# Minibinder design against the Aeromonas DUF3293 domain-containing protein

Target sequence: MIDMILWENYRKVCFFAPFEPPSWPAYAIVTTWNPASRWVGMRRNARRHLALLRLIDDVPDLLVMGPVWGSSLDESWQEASLLLQMPLTDAVRLASRFGQNACYWVEGGEIWLIPVLMKGEPHHLGRLASCWIVRGPT

Starting binder sequence: DDLFDLELLEEFEDEDSDNPKYLFEDVLEYFYRKHPGKDFKDIDIENFSSKERVAVWFFISFFLQFGSEGVLKELFEDNGLSYEKFIKIAKI

A model of the two together, with the target as the first chain:
């Protein structure tokens, strides 16, 4: 069972990117990094991200944006993530294939924490804009 | 056929797994697979798809986040690639 510490950490997330969130009506935020919240090293995490990119290359008409950096509030834990405009069920299936305990769903500017391999119910986190930080090149 | 067989993704470990040279090679291999028969430096990056531009931005942002821009610029130069050109096309 995923413990409450991991769930609480997933709930307290921010996203760093040099751009504003897209205006898409709904999308998922998915990482491939650190399956089951276990550090697997920098190169392996990068290769996992590249594997996701290769997989979605064959999906026609998929809108993709990123990476955005899903981050703890103190920035001690950061993971590259992609925004994927696909049905929630497809995003959950994709995140599950990469061994992820949870992913995020954005709809109407509201962000939700979605259990994937962990047990639980989707949890509303509030406005995406409240946890999105534009940071990067000027 | 199955790039995210999790066991295959975790099978390889070497002494220089965090060496930026190897990450750079992994990214080149990704682009080489999308453009078979071409040296990466000969690929027309001005016509990259939006998904390819996302991959370029991952590559650059990874190095800016966890490495150094100087190392990244040196890797581009050593491979005959223009860092400034790649930065320009990475913007979404």
């Amino acid at each position: 069972m995923i413990d409450m510490i991991l769930w609480e950490n997933y709930r307290k997330v921010c996203f760093f990117a040099p751009f504003e969130p897209p205006s898409w009506p709904a999308y998922a935020i998915v990482t491939t990094w650190n399956p089951a919240s276990r550090w697997v090293g920098m190169r392996r995490n990068a290769r996992r991200h590249l594997a996701l990119l290769r997989l979605i290359d064959d999906v026609p008409d998929l809108l993709v944006m990123g990476p955005v950096w899903g981050s703890s509030l103190d920035e001690s834990w950061q993971e590259a993530s992609l925004l994927l405009q696909m049905p929630l069920t497809d995003a959950v299936r994709l995140a599950s294939r990469f061994g992820q305990n949870a992913c995020y769903w954005v709809e109407g500017g509201e962000i939700w924490l979605i259990p994937v391999l962990m047990k639980g119910e989707p949890h509303h986190l509030g406005r995406l804009a409240s946890c999105w930080i534009v940071r990067g090149p000027t | 056929d199955d790039l995210f067989d999790l066991e295959l993704l975790e099978e390889f470990e070497d002494e220089d797994s965090d060496n930026p040279k190897y990450l750079f090679e992994d990214v080149l291999e990704y682009f080489y697979r999308k453009h078979p028969g071409k040296d990466f430096k000969d690929i027309d990056i001005e016509n990259f798809s939006s998904k390819e531009r996302v991959a370029v931005w991952f590559f650059i942002s990874f190095f800016l986040q966890f490495g150094s821009e100087g190392v990244l610029k040196e890797l581009f130069e050593d491979n005959g690639l223009s860092y400034e050109k790649f930065i320009k096309i990475a913007k979404i």

All structures and outcomes here were computed, not measured, so real binding may differ.

## 1. R33Y/F58H

Binder R33 lay against the like-charged target R54, while binder F58, on helix 3, sat among target A46, H49, L50, P67 and A80. The variant ranked worse than the starting design, which remained the parent sequence.

Y33 still touched target R54, but H58 lost target L50 and A80, and hydrogen bonds to target D57 and V59 disappeared elsewhere. A smaller, polar ring in a mostly nonpolar pocket probably cost more than any relief of charge repulsion, although neither edit was tested alone.

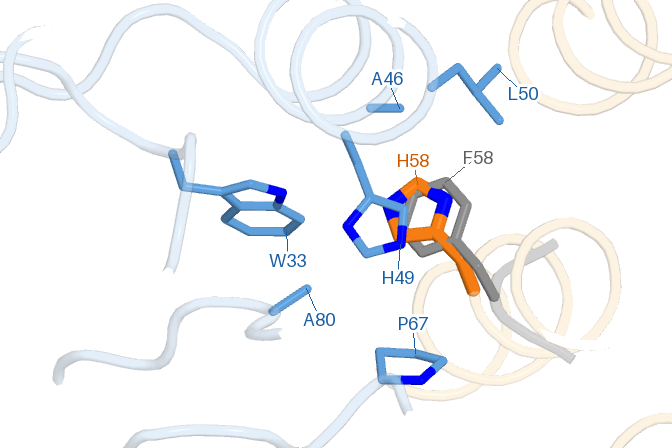
F58H beside target W33, A46, H49, L50, P67 and A80, with the old side chain in gray, the new one in orange and target residues in blue. Throughout, dashed lines are the polar contacts of just the one model drawn; some don't hold up in repeat predictions, and the text doesn't count them.

## 2. W57S

The large ring of binder W57, on helix 3, rested on target P18, G66 and P67. Replacing it with serine was predicted to boost binding, and this variant became the parent sequence.

S57 only grazed target G66 and P67, but the binder's F58 now reached target W33, and its I92 met target P137. Removing bulk may have let the neighboring residues settle more closely against the target.

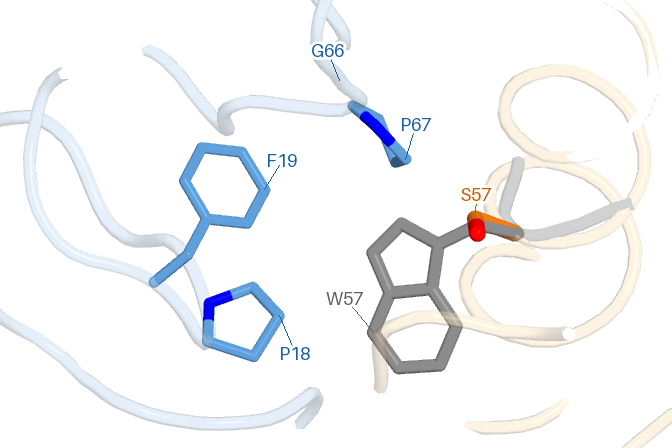
W57S with target P18, F19, G66 and P67.

## 3. F66M/I89A

Binder F66, on helix 3, contacted target W33, M42 and W69, whereas binder I89, on helix 5, had no lasting contact with the target. The pair of edits was computed to be unfavorable and was dropped.

M66 kept target M42 but lost both tryptophans, and binder I92 came away from target P137. The missing aromatic contacts could have mattered, but so could a loosening of the binder's own fold by the smaller A89.

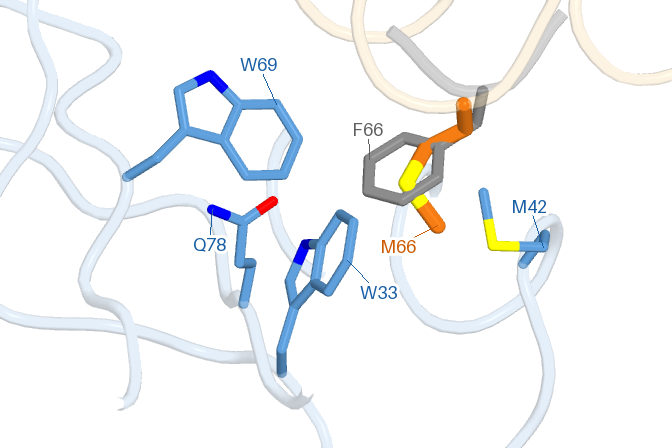
F66M with target W33, M42, W69 and Q78.

## 4. L64K/F66R

Two positive residues entered binder helix 3, where L64 had touched target P137 and F66 had touched target W33, M42 and W69. The ranking was essentially unchanged, and the parent sequence was kept.

K64 still lay against target P137, presumably through the nonpolar stem of its side chain. R66, like methionine before it, retained only target M42. Losing the tryptophan contacts at this position therefore did not always carry a net cost, which cautioned against blaming the previous result on F66M alone.

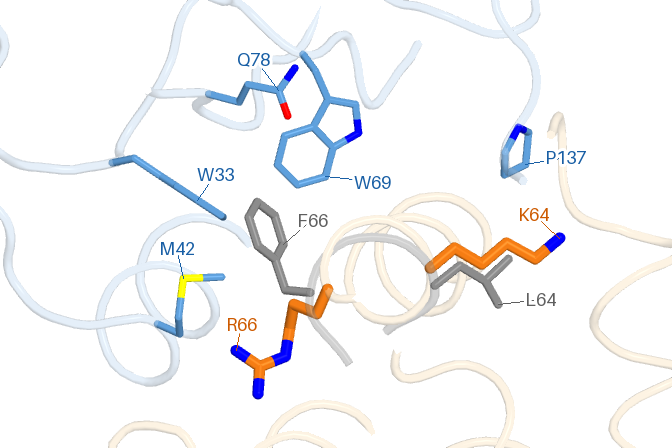
L64K/F66R with target W33, M42, W69, Q78 and P137.

## 5. K51W

On helix 3, binder K51 donated hydrogen bonds to the backbone of target I56, D57 and V59 and lay along target L62 and V64. Tryptophan here ranked far worse and was not kept.

W51 touched target L53, I56, D57, L62 and V64 but made none of those hydrogen bonds. Lysine's charged tip likely suited the exposed carbonyls at the end of the target helix, and added nonpolar contact apparently could not replace it.

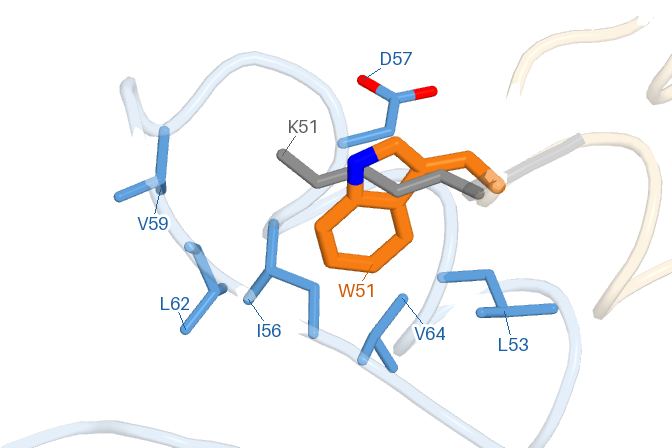
K51W with target L53, I56, D57, V59, L62 and V64.

## 6. L8D/L23I

Binder L8, on helix 1, made no persistent target contact, and binder L23, on helix 2, only brushed target R43 and A46. Together the edits were computed to be favorable, and both joined W57S in the parent sequence.

I23 rested against target M42 and R43, while the binder loop residue D18 gained contact with M42 and a hydrogen bond to its backbone. D8 stayed off the interface. A closer fit of the branched isoleucine was a plausible reason, but an indirect contribution from D8 could not be excluded.

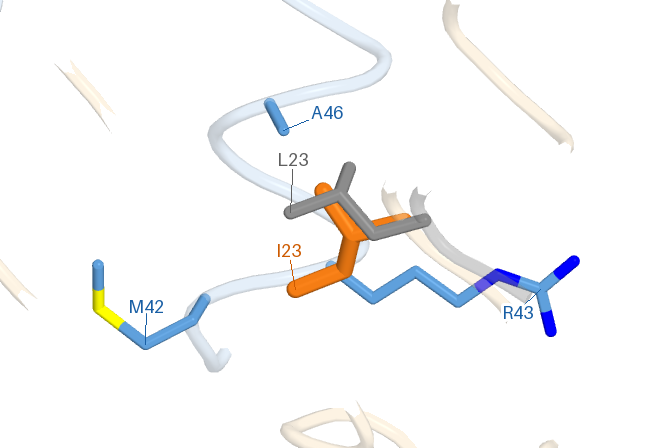
L23I with target M42, R43 and A46.

## 7. L3D/F62V

Near the binder's N-terminus, L3 touched target L55 and R97. Binder F62, on helix 3, fitted against target W33, M42 and A46. Changing both was predicted to diminish binding greatly, so the parent sequence stood.

D3 had no stable target contact. V62 touched target M42 and W69 but lost W33 and A46, and binder F66 also lost target W33. Valine was probably too short to fill the ring's place, though the loss of the N-terminal leucine may have shared the blame.

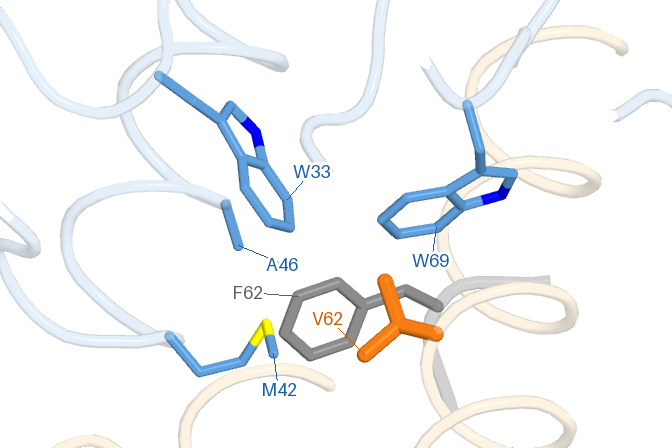
F62V with target W33, M42, A46 and W69.

## 8. K34V/L64S

Binder K34, on helix 2, formed a salt bridge with target D57, and binder L64 leaned on target P137. This variant ranked worse than the parent sequence and was set aside.

V34 scarcely reached target D57, and binder Y30 lost its hydrogen bond to the same residue. S64 stayed against target P137 and added a hydrogen bond to its backbone. That gain seemingly failed to offset the lost polar contacts at D57, the smaller nonpolar surface at binder position 64, or both.

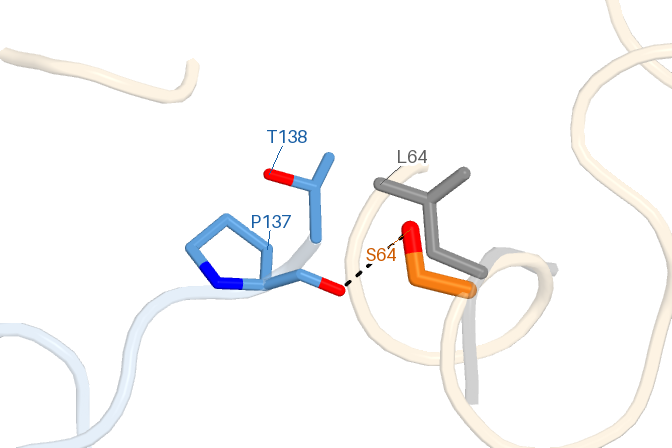
L64S with target P137 and T138.

## 9. S17G/Y30S

The binder loop residue S17 shared a backbone-to-backbone hydrogen bond with target R43. Binder Y30, on helix 2, spanned target L50, L53 and R54 and hydrogen-bonded to target D57. The combination was computed to be unfavorable and was not carried forward.

S30 retained only target L50, and G17 made just a glancing contact with target R43. Serine has a hydroxyl but lacks tyrosine's reach and broad face, which likely contributed. Glycine may also have made the loop more mobile.

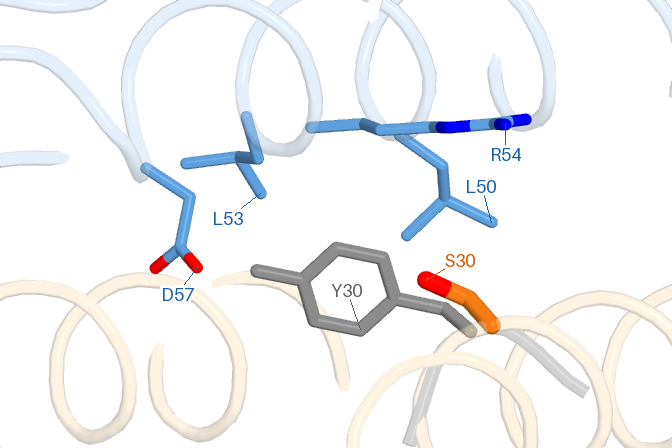
Y30S with target L50, L53, R54 and D57.

## 10. L9Q/Y22E

Binder L9, on helix 1, lay against target R47 and R48, and binder Y22, on helix 2, against target R43. Predicted binding stayed about the same, and neither edit was adopted.

E22 formed a salt bridge with target R43, while Q9 made no steady contact and binder L3 slipped off target L55 and R97. The new charge pair may have balanced these losses, or none of these contacts may have mattered much.

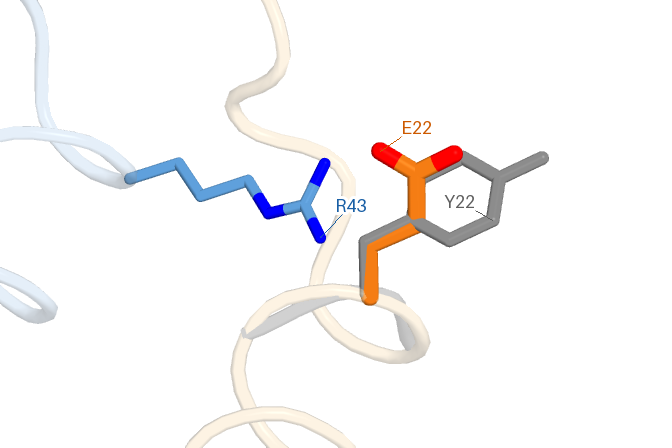
Y22E with target R43.

## 11. L64D

Aspartate replaced binder L64, which had rested on P137 near the end of the target chain. This single edit was predicted to diminish binding and was discarded.

D64 still touched target P137, but binder I92 no longer did. Since lysine had been tolerated here in variant 4, and serine was part of the poorer variant 8, the position may prefer a longer side chain with some nonpolar surface. Aspartate and serine are also weaker helix formers than leucine and lysine.

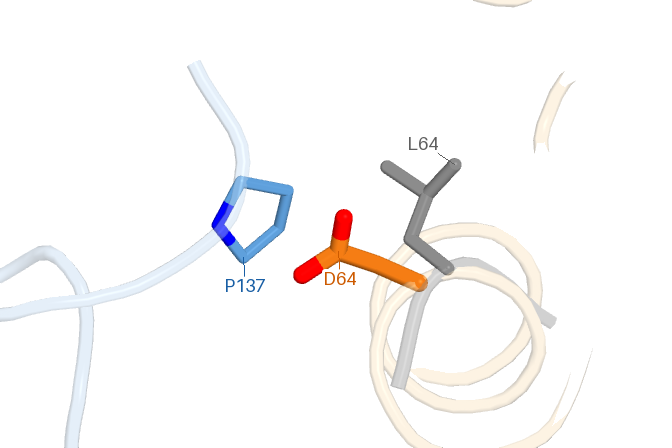
L64D with target P137.

## 12. L9T/Y22F

Threonine replaced binder L9, beside target R47 and R48, and binder Y22, beside target R43, lost its hydroxyl. The variant ranked roughly level with the parent sequence, which was retained.

F22 kept its contact with target R43, T9 had no consistent target partner, and the backbone hydrogen bond from binder S17 was lost. Together with variant 10, this suggested that neither the leucine contacts nor the tyrosine hydroxyl was essential.

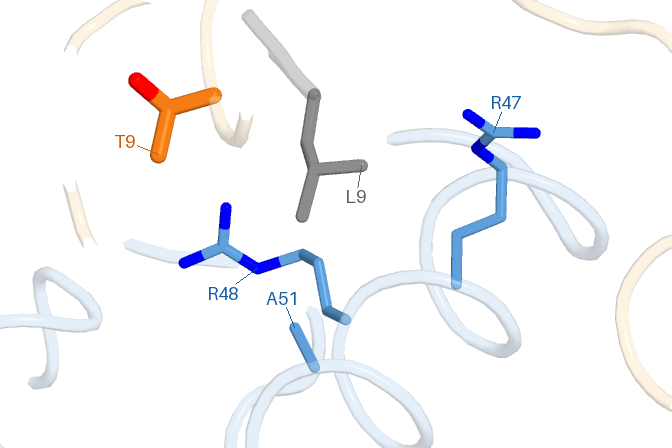
L9T with target R47, R48 and A51.

## 13. E11K/I92V

Binder E11, on helix 1, had no regular contact with the target, and the binder's C-terminal I92 touched target P137. The edits were computed to be about neutral and were not kept.

K11 skimmed target R44, and V92 lightly touched target P18 and P137. Both positions seemed peripheral enough to accept these changes, a charge reversal in one case and a shorter side chain in the other.

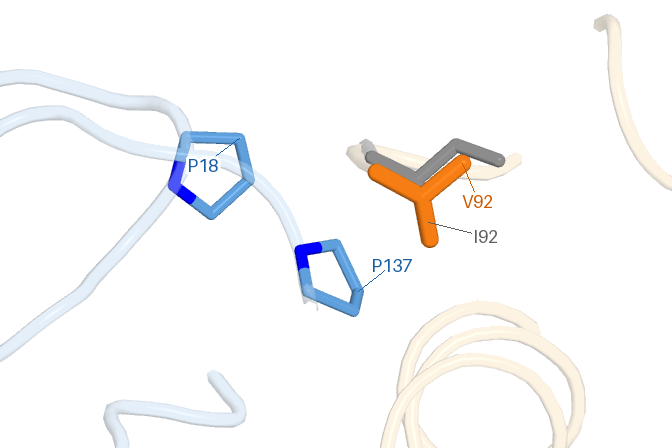
I92V with target P18 and P137.

## 14. D14W/I23Y

Binder D14 sat in a loop without a steady target partner, while binder I23 contacted target M42 and R43. Placing aromatic residues at both sites was computed to be strongly unfavorable, leaving the parent sequence unchanged.

W14 found no lasting contact. Y23 kept both target neighbors and added a hydrogen bond to the R43 backbone, but binder S17 lost its own bond there, and binder L3 and L9 lost target R97 and R47, respectively. The added bulk may have displaced the binder's N-terminal region. Similar losses were tolerated in other variants, however, so the contacts did not explain the size of the drop.

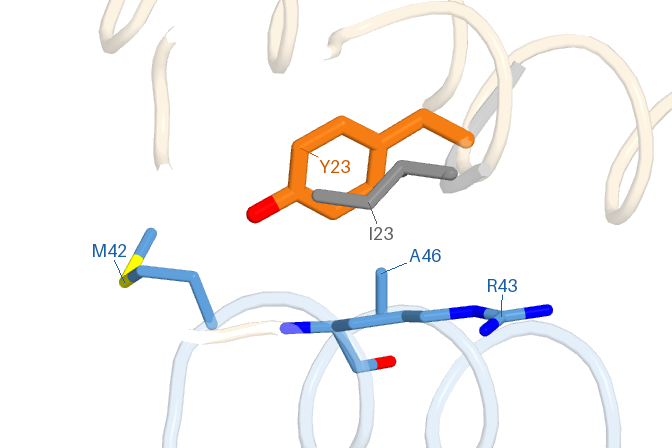
I23Y with target M42, R43 and A46.

## 15. L6P

Binder L6, early in helix 1, touched target R97 and F98. Proline made little difference to the ranking and was not taken forward.

P6 kept target F98 but not R97, and binder D18 lost its contacts with target M42. Binder K51 gained a hydrogen bond to the backbone of target D57. Proline is often accepted in the first turn of a helix, which may explain the tolerance.

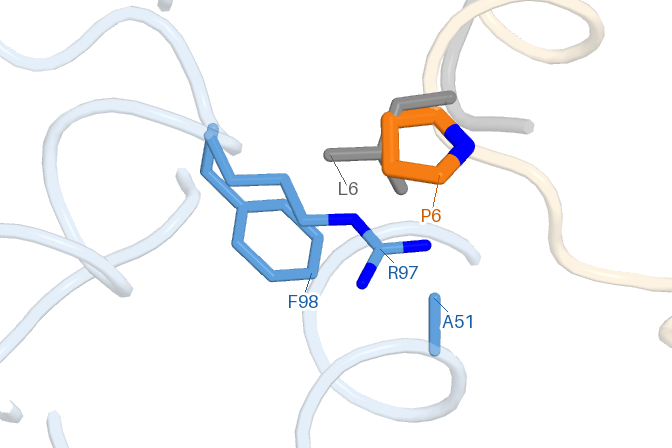
L6P with target A51, R97 and F98.

## 16. S57I/S61W

Two serines on binder helix 3 were replaced with larger residues. S57 had light contact with target G66 and P67, and S61 with target P67, W69 and P137. The result ranked worse, and the parent sequence stayed in place.

I57 sat against target P67, and W61 reached target P18, G136 and P137, while binder I92 lost P137. In line with W57S, this part of the interface seemed to have little room for bulk, although the two edits were not separated.

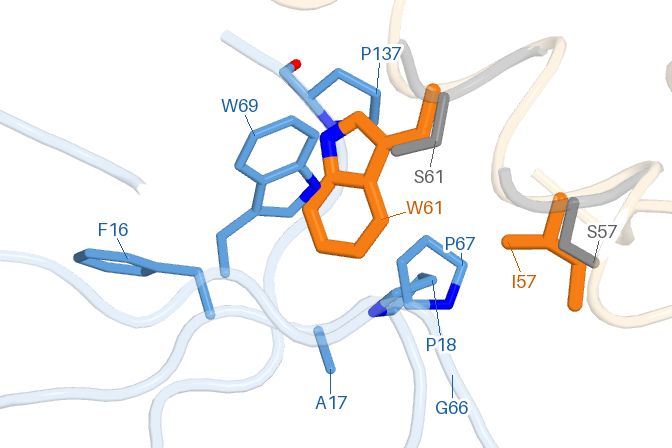
S57I/S61W with target F16, A17, P18, G66, P67, W69 and P137.

## Final design

The best design was variant 6, carrying L8D/L23I/W57S. It ranked far better than the starting design, and its interface was predicted with confidence.

Final binder sequence: DDLFDLEDLEEFEDEDSDNPKYIFEDVLEYFYRKHPGKDFKDIDIENFSSKERVAVSFFISFFLQFGSEGVLKELFEDNGLSYEKFIKIAKI

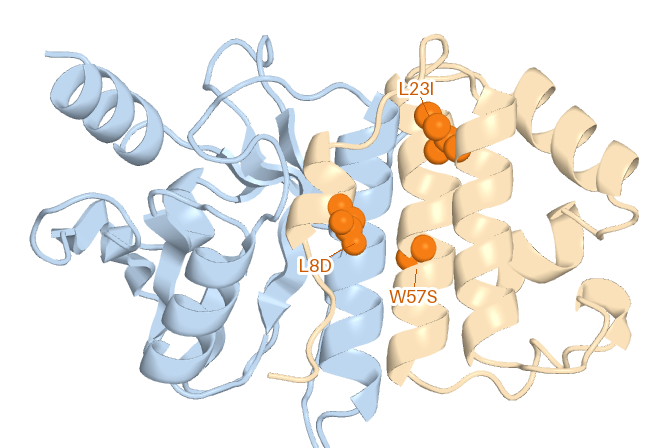
The whole final complex, with the target in pale blue, the binder in pale orange and the side chains that differ from the start as orange spheres.

## What this target wants from a binder

The predictions favored an interface carried by binder helices 2 and 3. On helix 3, they favored large nonpolar rings at F58 and F62, covering the target patch formed by W33, M42, A46, H49, L50, P67 and A80, and a lysine at position 51 to hydrogen-bond with the backbone of target I56 and V59. On helix 2, they favored Y30 lying across target L50, L53 and R54, with both its hydroxyl and the positive K34 engaging target D57, and a compact nonpolar I23 beside target M42 and R43. Of these binder positions, only 51 was tested alone. Binder D26 also formed salt bridges with target R43 and R47, and binder Q65 hydrogen-bonded to target Q78, but neither was varied.

A small residue was favored at binder position 57, facing target G66 and P67, and leucine or a similarly long side chain at position 64, next to target P137. Binder positions 6, 9, 11, 22 and 92 tolerated the replacements tried, while the evidence at 66 was mixed.

The predictions disfavored tryptophan at binder positions 51 and 57 and aspartate at 64. Paired edits also argued against shrinking the rings at 30, 58 and 62, removing the charge at 34, and adding large rings at 23 or 61. Extra contacts alone were a poor guide to predicted binding, especially when they came at the cost of existing hydrogen bonds or a close fit nearby.